Interviewer: What surface of the target does this binder cover?

Designer: It covers a helical patch and neighbouring strands and loops on a PadR N-terminal domain-containing transcription regulator from Candidatus Bathyarchaeota. The surface mixes aromatic, polar and positively charged side chains. Every structure and binding outcome here is a computer prediction, not a measurement.

Interviewer: The target sequence is: MECTGSAELYLDQLIKRLIINLLDIHLLRILQKKPLWGYKIKKFIETTYGIKIRHSILYPTLNELEKNGFLDSQKKTKSGRVRKVYKITEKGKKYIESYYYILNDQIHNKDLI

The starting minibinder, 73 residues long, is: SNAADERFRQHTMNNYGFYEAEADAAVRLAKEAGADLSDPDFIRRLGNAYDELADDPNKVIDAFEASVKKVLQ

The two are predicted to dock like this:
């Protein structure tokens, strides 16, 4: 049996692997709650998962999701600063549903028969 | 060159989340500091410095300028 400290390190690594390697999915999950701009998304990931995400990872991922129709964005100006506010699309919602379908199979070991 | 300037401008929009006015300022500030905007090592080091220094979403240009200075010192 692994020691308590070693098990905690593996769990932290697992959480990071899950979030970073499936970042597109988790950005969609975050945005299904309400539209957000990049700073707020970055802050949510940091406070919720304990992961400091790089600008050069976050923004290209958001832009690719928008390019492929999973997100829309709108420009919003406040105090002379323009920012993009991202919103999930119906295509994005269906993609999350497919992800949950796959996870459900794994949780019930249906893919291991 | 104008092509290098435009590629760098697009880089800041795509990788730092800058909008057009911020990207324009970024090109101007980096050129005034003497940076080679097509140098891959400069680009990589700039991104690392910006990730470290950018904290206030209302001061992204200040953080960018500090990042350029850090890389070029």
């Amino acid at each position: 049996m692994e020691c308590t400290g070693s098990a905690e390190l593996y769990l932290d690594q697992l959480i990071k692997r899950l979030i970073i390697n499936l970042l597109d999915i988790h950005l969609l999950r975050i945005l299904q709650k309400k539209p957000l701009w990049g700073y707020k998304i970055k802050k949510f990931i940091e406070t919720t998962y304990g992961i400091k995400i790089r600008h050069s990872i976050l923004y290209p991922t958001l832009n690719e999701l928008e390019k492929n129709g999973f997100l829309d964005s709108q420009k919003k100006t406040k105090s002379g600063r323009v920012r993009k506010v991202y919103k999930i699309t119906e295509k994005g919602k269906k993609y999350i549903e497919s992800y949950y379908y796959i996870l459900n199979d794994q949780i019930h070991n249906k893919d291991l028969i | 060159s104008n092509a290098a300037d435009e590629r760098f401008r697009q880089h800041t929009m795509n990788n730092y989340g800058f909008y057009e006015a911020e990207a324009d300022a970024a090109v101007r500030l980096a050129k005034e500091a003497g940076a080679d905007l097509s140098d891959p090592d400069f680009i990589r080091r700039l991104g690392n410095a910006y990730d470290e220094l950018a904290d206030d979403p209302n001061k992204v240009i200040d953080a960018f300028e500090a990042s350029v200075k850090k890389v070029l010192q």

What comes of changing the binder's N to A at position 15, G to S at 17 and P to L at 57?

Designer: That is expected to hurt badly. Originally, N15 in helix 1 forms a backbone hydrogen bond with target S56, G17 grazes target Y59, and loop residue P57 rests against target W37 and Y39. The variant has no reliable placement, so its contacts are unknown.

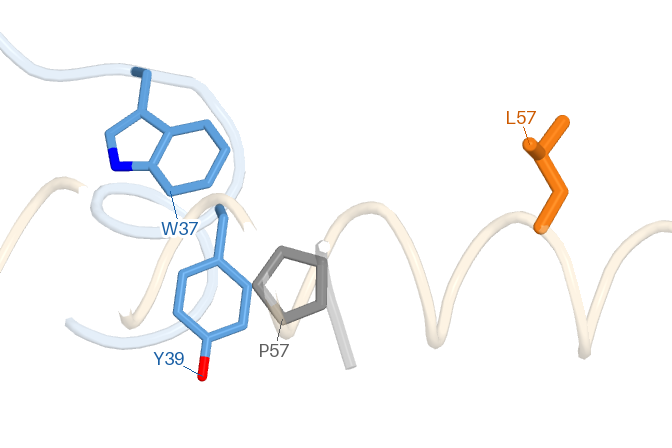
P to L at position 57, overlaid on the earlier pose, with the old side chain gray, the new one orange and target W37 and Y39 blue. Dashes in these pictures mark polar contacts in a single prediction; the text goes by what most predictions agree on, which may be fewer bonds.

Interviewer: What about Y to H at position 19, E to M at 22 and Y to F at 50?

Designer: Together they should hurt greatly. Y19 normally lies against target K75 and V82, E22 forms a salt bridge with target R81, and Y50 leans on target H55. Methionine cannot keep that charge pairing, but no dependable pose emerges to show what fails.

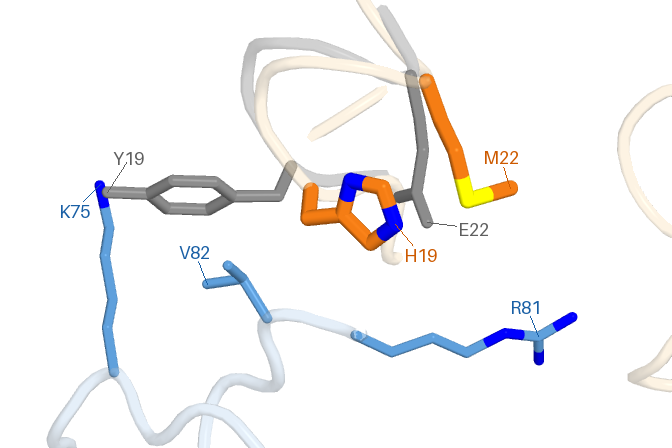
Y to H at position 19 and E to M at 22, with target K75, R81 and V82.

Interviewer: And E to Q at position 22, Y to I at 50 and P to A at 57?

Designer: These too are expected to hurt severely, leaving the binder's placement uncertain. Glutamine removes the charge facing target R81, while the other mutations reshape side chains that meet the target's rings. Any of them could contribute.

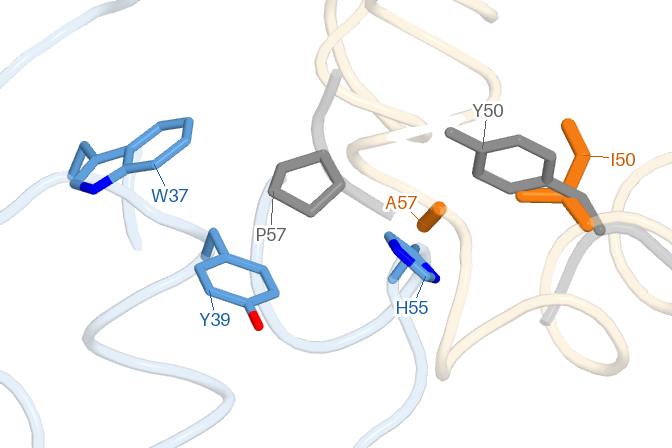
P to A at position 57 and Y to I at 50, overlaid on the earlier pose, with target W37, Y39 and H55.

Interviewer: How about Y to R at position 19, E to V at 22 and P to V at 57?

Designer: The prediction is that they hurt a great deal. There is no trustworthy pose, though adding a positive charge and removing a negative one near target K75 and R81 plausibly causes repulsion.

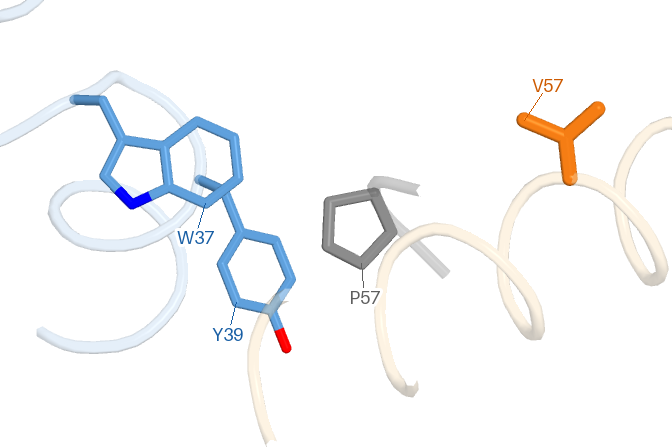
P to V at position 57, overlaid on the earlier pose, with target W37 and Y39.

Interviewer: What of N to Q at position 15, Y to L at 16 and G to S at 17?

Designer: This variant should hurt considerably. The original stretch meets target S56 and brushes target H55 and Y59. Glycine may allow a turn out of helix 1 that serine resists, but that mutation never appears alone, and the new contacts are unresolved.

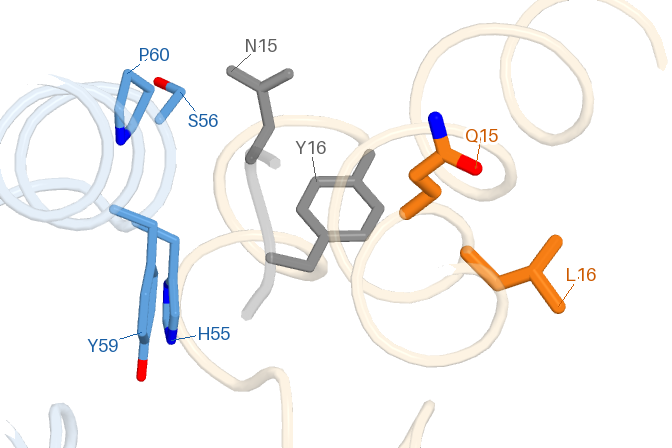
N to Q at position 15 and Y to L at 16, overlaid on the earlier pose, with target H55, S56, Y59 and P60.

Interviewer: And G to F at position 17, Y to N at 50 and D to N at 51?

Designer: They are expected to hurt sharply. D51 in helix 3 forms a salt bridge with target R54 and hydrogen bonds to target H55. Its charge and the neighbouring Y50 ring both disappear, and no convincing pose remains. The starting design is still the running best.

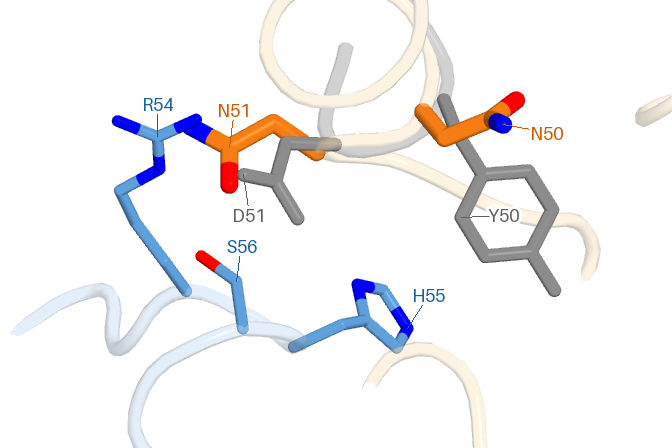
D to N at position 51 and Y to N at 50, overlaid on the earlier pose, with target R54, H55 and S56.

Interviewer: What does D to E at position 51 do alone?

Designer: It is expected to help. E51 gives up the salt bridge but still lies against target R54. It keeps the hydrogen bonds to target H55, adds packing there, and gains hydrogen bonds to target S56. The extra methylene probably lets the acid reach further along the target's backbone. This becomes the running best.

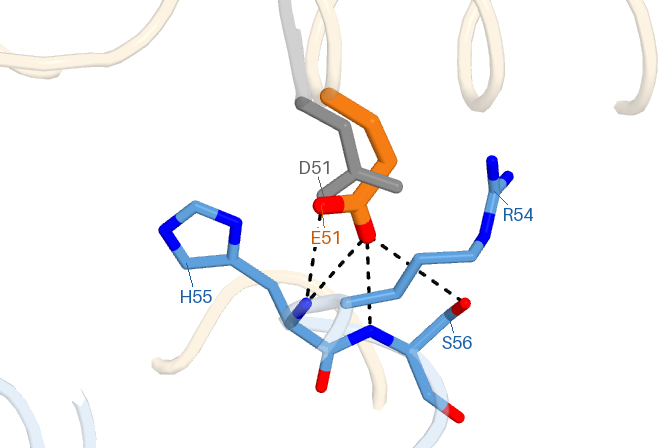
D to E at position 51, with target R54, H55 and S56.

Interviewer: From there, what about N to G at position 2, N to H at 15 and Y to M at 19?

Designer: These should help, and all carry forward. H15 retains the backbone bond to target S56 and also reaches target P60. M19 loses tyrosine's hydrogen bond to target K75 but extends its packing to target R83. Position 2 makes no lasting contact. Elsewhere, N14 gains a hydrogen bond to target N63, and N58 settles against target R81 as P57 loses its backbone bond there. Broader packing may explain the gain, though no mutation is isolated.

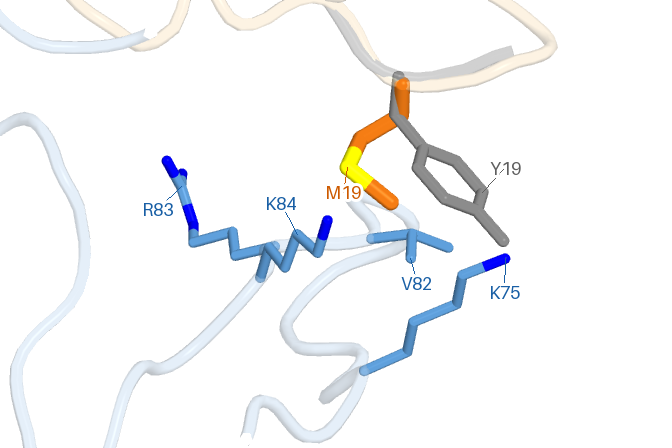
Y to M at position 19, with target K75, V82, R83 and K84.

Interviewer: How do M to L at position 13, N to R at 14 and D to I at 55 fare?

Designer: They are predicted to hurt heavily. M13 and D55 only skim the target, whereas N14 bonds to target N63. A long, positive arginine may fit poorly there, but the variant cannot be placed reliably.

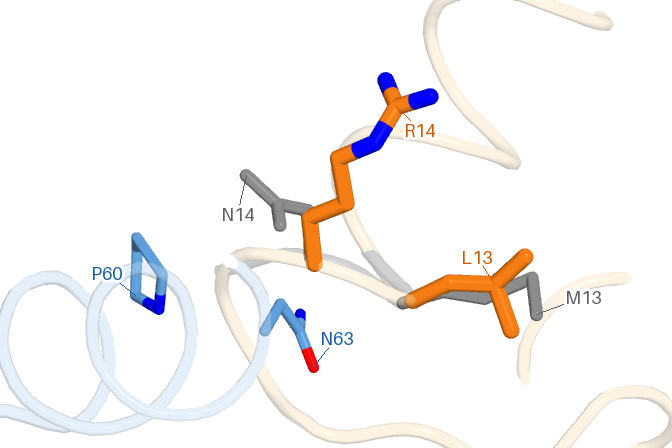
N to R at position 14 and M to L at 13, overlaid on the earlier pose, with target P60 and N63.

Interviewer: And M to I at position 19, E to D at 20 and G to A at 47?

Designer: Expect those to hurt. I19 touches target V82 but loses target K75 and R83, suggesting that a branched side chain lacks methionine's reach. D20 preserves the salt bridge to target K75, and position 47 still just grazes target R54.

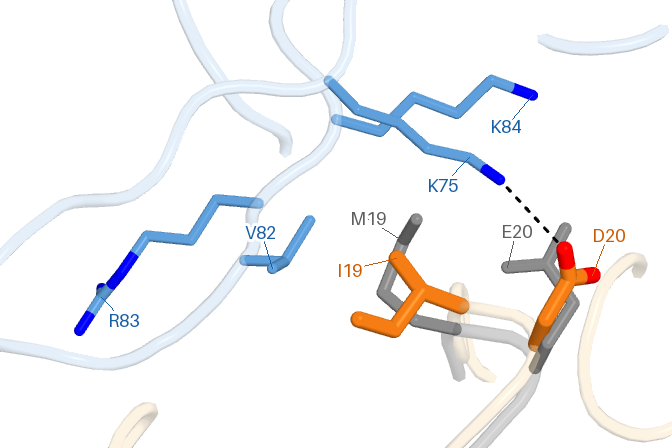
M to I at position 19 and E to D at 20, with target K75, V82, R83 and K84.

Interviewer: What about M to D at position 19, E to D at 20 and E to D at 51?

Designer: That combination should hurt substantially. D19 bonds to the backbone of target V82 but packs less widely, and D20 loses target K75. D51 regains the salt bridge with target R54 while losing target S56. The hydrogen bonds from binder N14 and H15 also vanish, so shorter side chains may unsettle the wider interface.

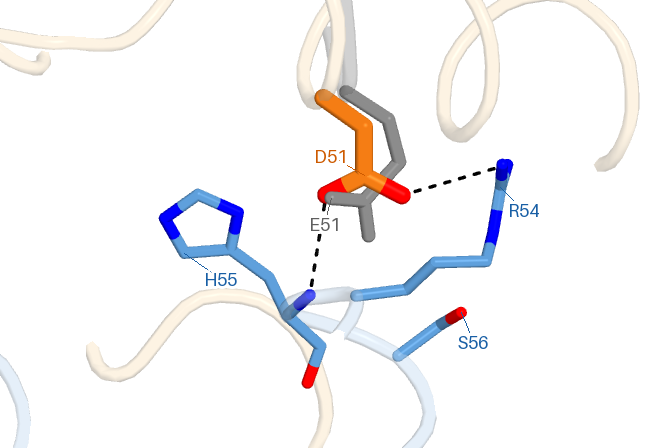
E to D at position 51, with target R54, H55 and S56.

Interviewer: What follows from Y to L at position 16, D to E at 55 and K to S at 59?

Designer: They are expected to hurt markedly. Positions 16 and 55 remain marginal contacts, and 59 has no steady partner. H15 stops packing against target S56, and N14 switches to a backbone bond with target N63. These small shifts don't explain so large a drop.

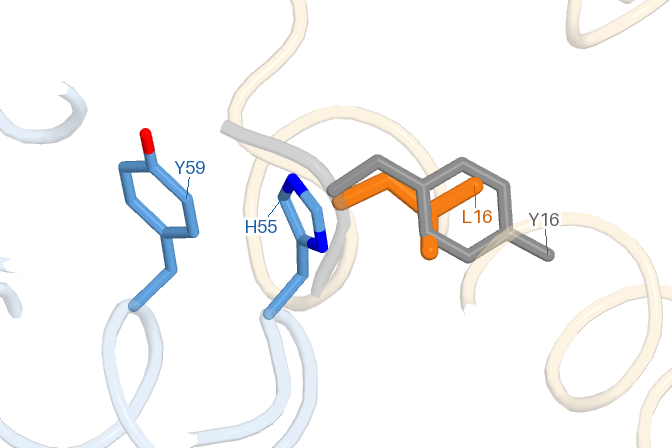
Y to L at position 16, with target H55 and Y59.

Interviewer: And H to Y at position 15, E to R at 22 and E to Q at 51?

Designer: Those should hurt badly. Arginine puts a like charge where E22 pairs with target R81, and glutamine neutralises the acid facing target H55 and S56. Both are plausible causes, as is the bulkier tyrosine, but no credible pose is available.

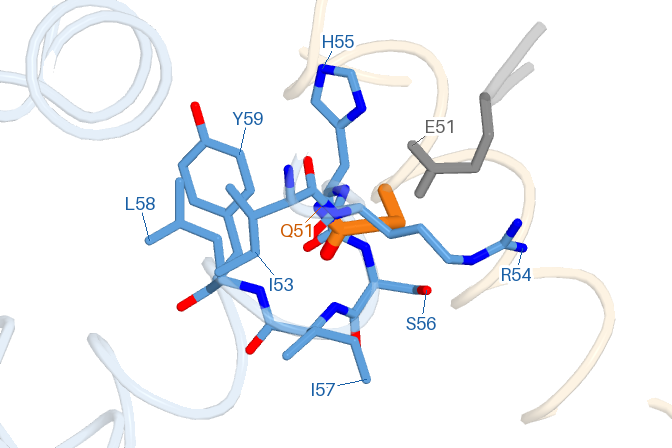
E to Q at position 51, overlaid on the earlier pose, with target residues including R54, H55 and S56.

Interviewer: How about E to D at position 20, A to M at 54 and P to D at 57?

Designer: This variant is expected to hurt greatly. D57 loses proline's contacts with target W37 and Y39, probably because a carboxylate suits aromatic faces poorly. D20 keeps its salt bridge, and position 54 now brushes target Y39 instead of H55. Helix 1 also rearranges its contacts, so the cause may be shared.

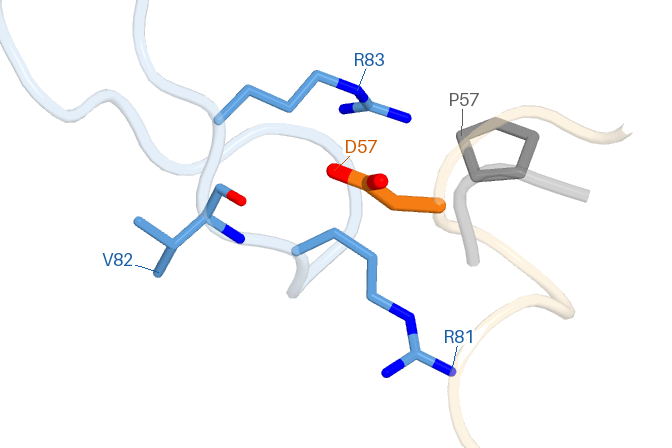
P to D at position 57, with the old binder overlaid on the new pose beside target R81, V82 and R83.

Interviewer: What of G to D at position 47, P to A at 57 and N to D at 58?

Designer: They should hurt a lot. A57 still meets target W37 and Y39, and position 47 stays peripheral. D58, however, loses asparagine's hydrogen bonds to target R81 and R83. That may be the cost: an acid near arginines does not guarantee a salt bridge.

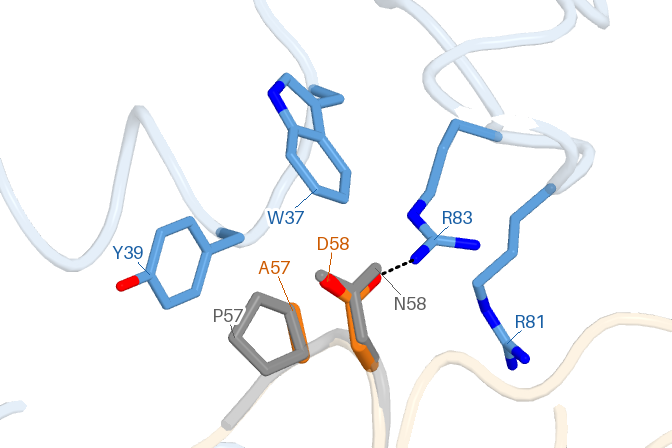
P to A at position 57 and N to D at 58, with target W37, Y39, R81 and R83.

Interviewer: And A to G at position 23, A to E at 25 and N to G at 58?

Designer: These are expected to help, and they join the running best. G58 sheds asparagine's side-chain contacts but keeps the backbone bond to target R81. Binder V60 now packs against that arginine, and N14 against target P60. Glycine may let the loop settle closer, though positions 23 and 25 could contribute without steadily touching the target.

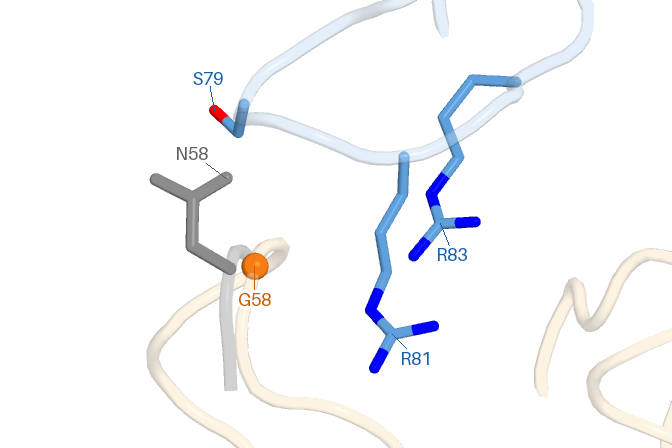
N to G at position 58, with target S79, R81 and R83.

Interviewer: Which design comes out best overall?

Designer: That last variant, with predicted binding far better than the start: SGAADERFRQHTMNHYGFMEAEGDEAVRLAKEAGADLSDPDFIRRLGNAYEELADDPGKVIDAFEASVKKVLQ

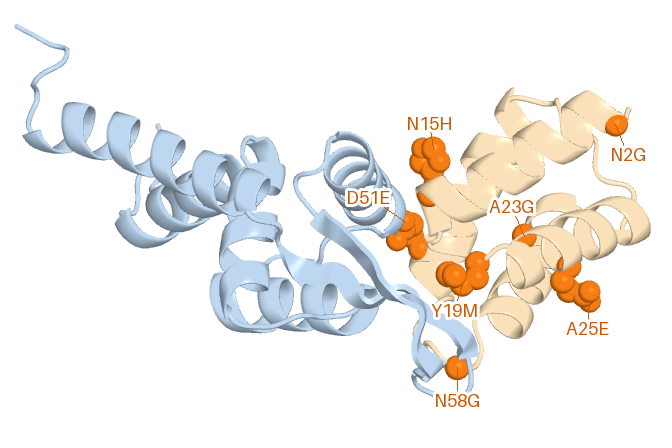
The final complex, with the target pale blue, the binder pale orange and side chains that differ from the start as orange spheres.

Interviewer: So what does this target want from a binder?

Designer: The predictions favor glutamate at position 51, reaching target H55 and S56, the only improvement isolated by a single mutation. Beside it, N48 bonds to target R54 and Y50 rests on target H55. They also favor a long, flexible, nonpolar M19 across the target's strands, an acid at 22 for target R81 and R83, and P57 against target W37 and Y39. Polar N14 and H15 engage target N63, S56 and P60, while a small G58 and nonpolar V60 meet target R81.

The combined mutations suggest avoiding added positive charge near this basic surface, removal of the acids at 22 and 51, short or branched side chains at 19, and aspartate at 57 or 58.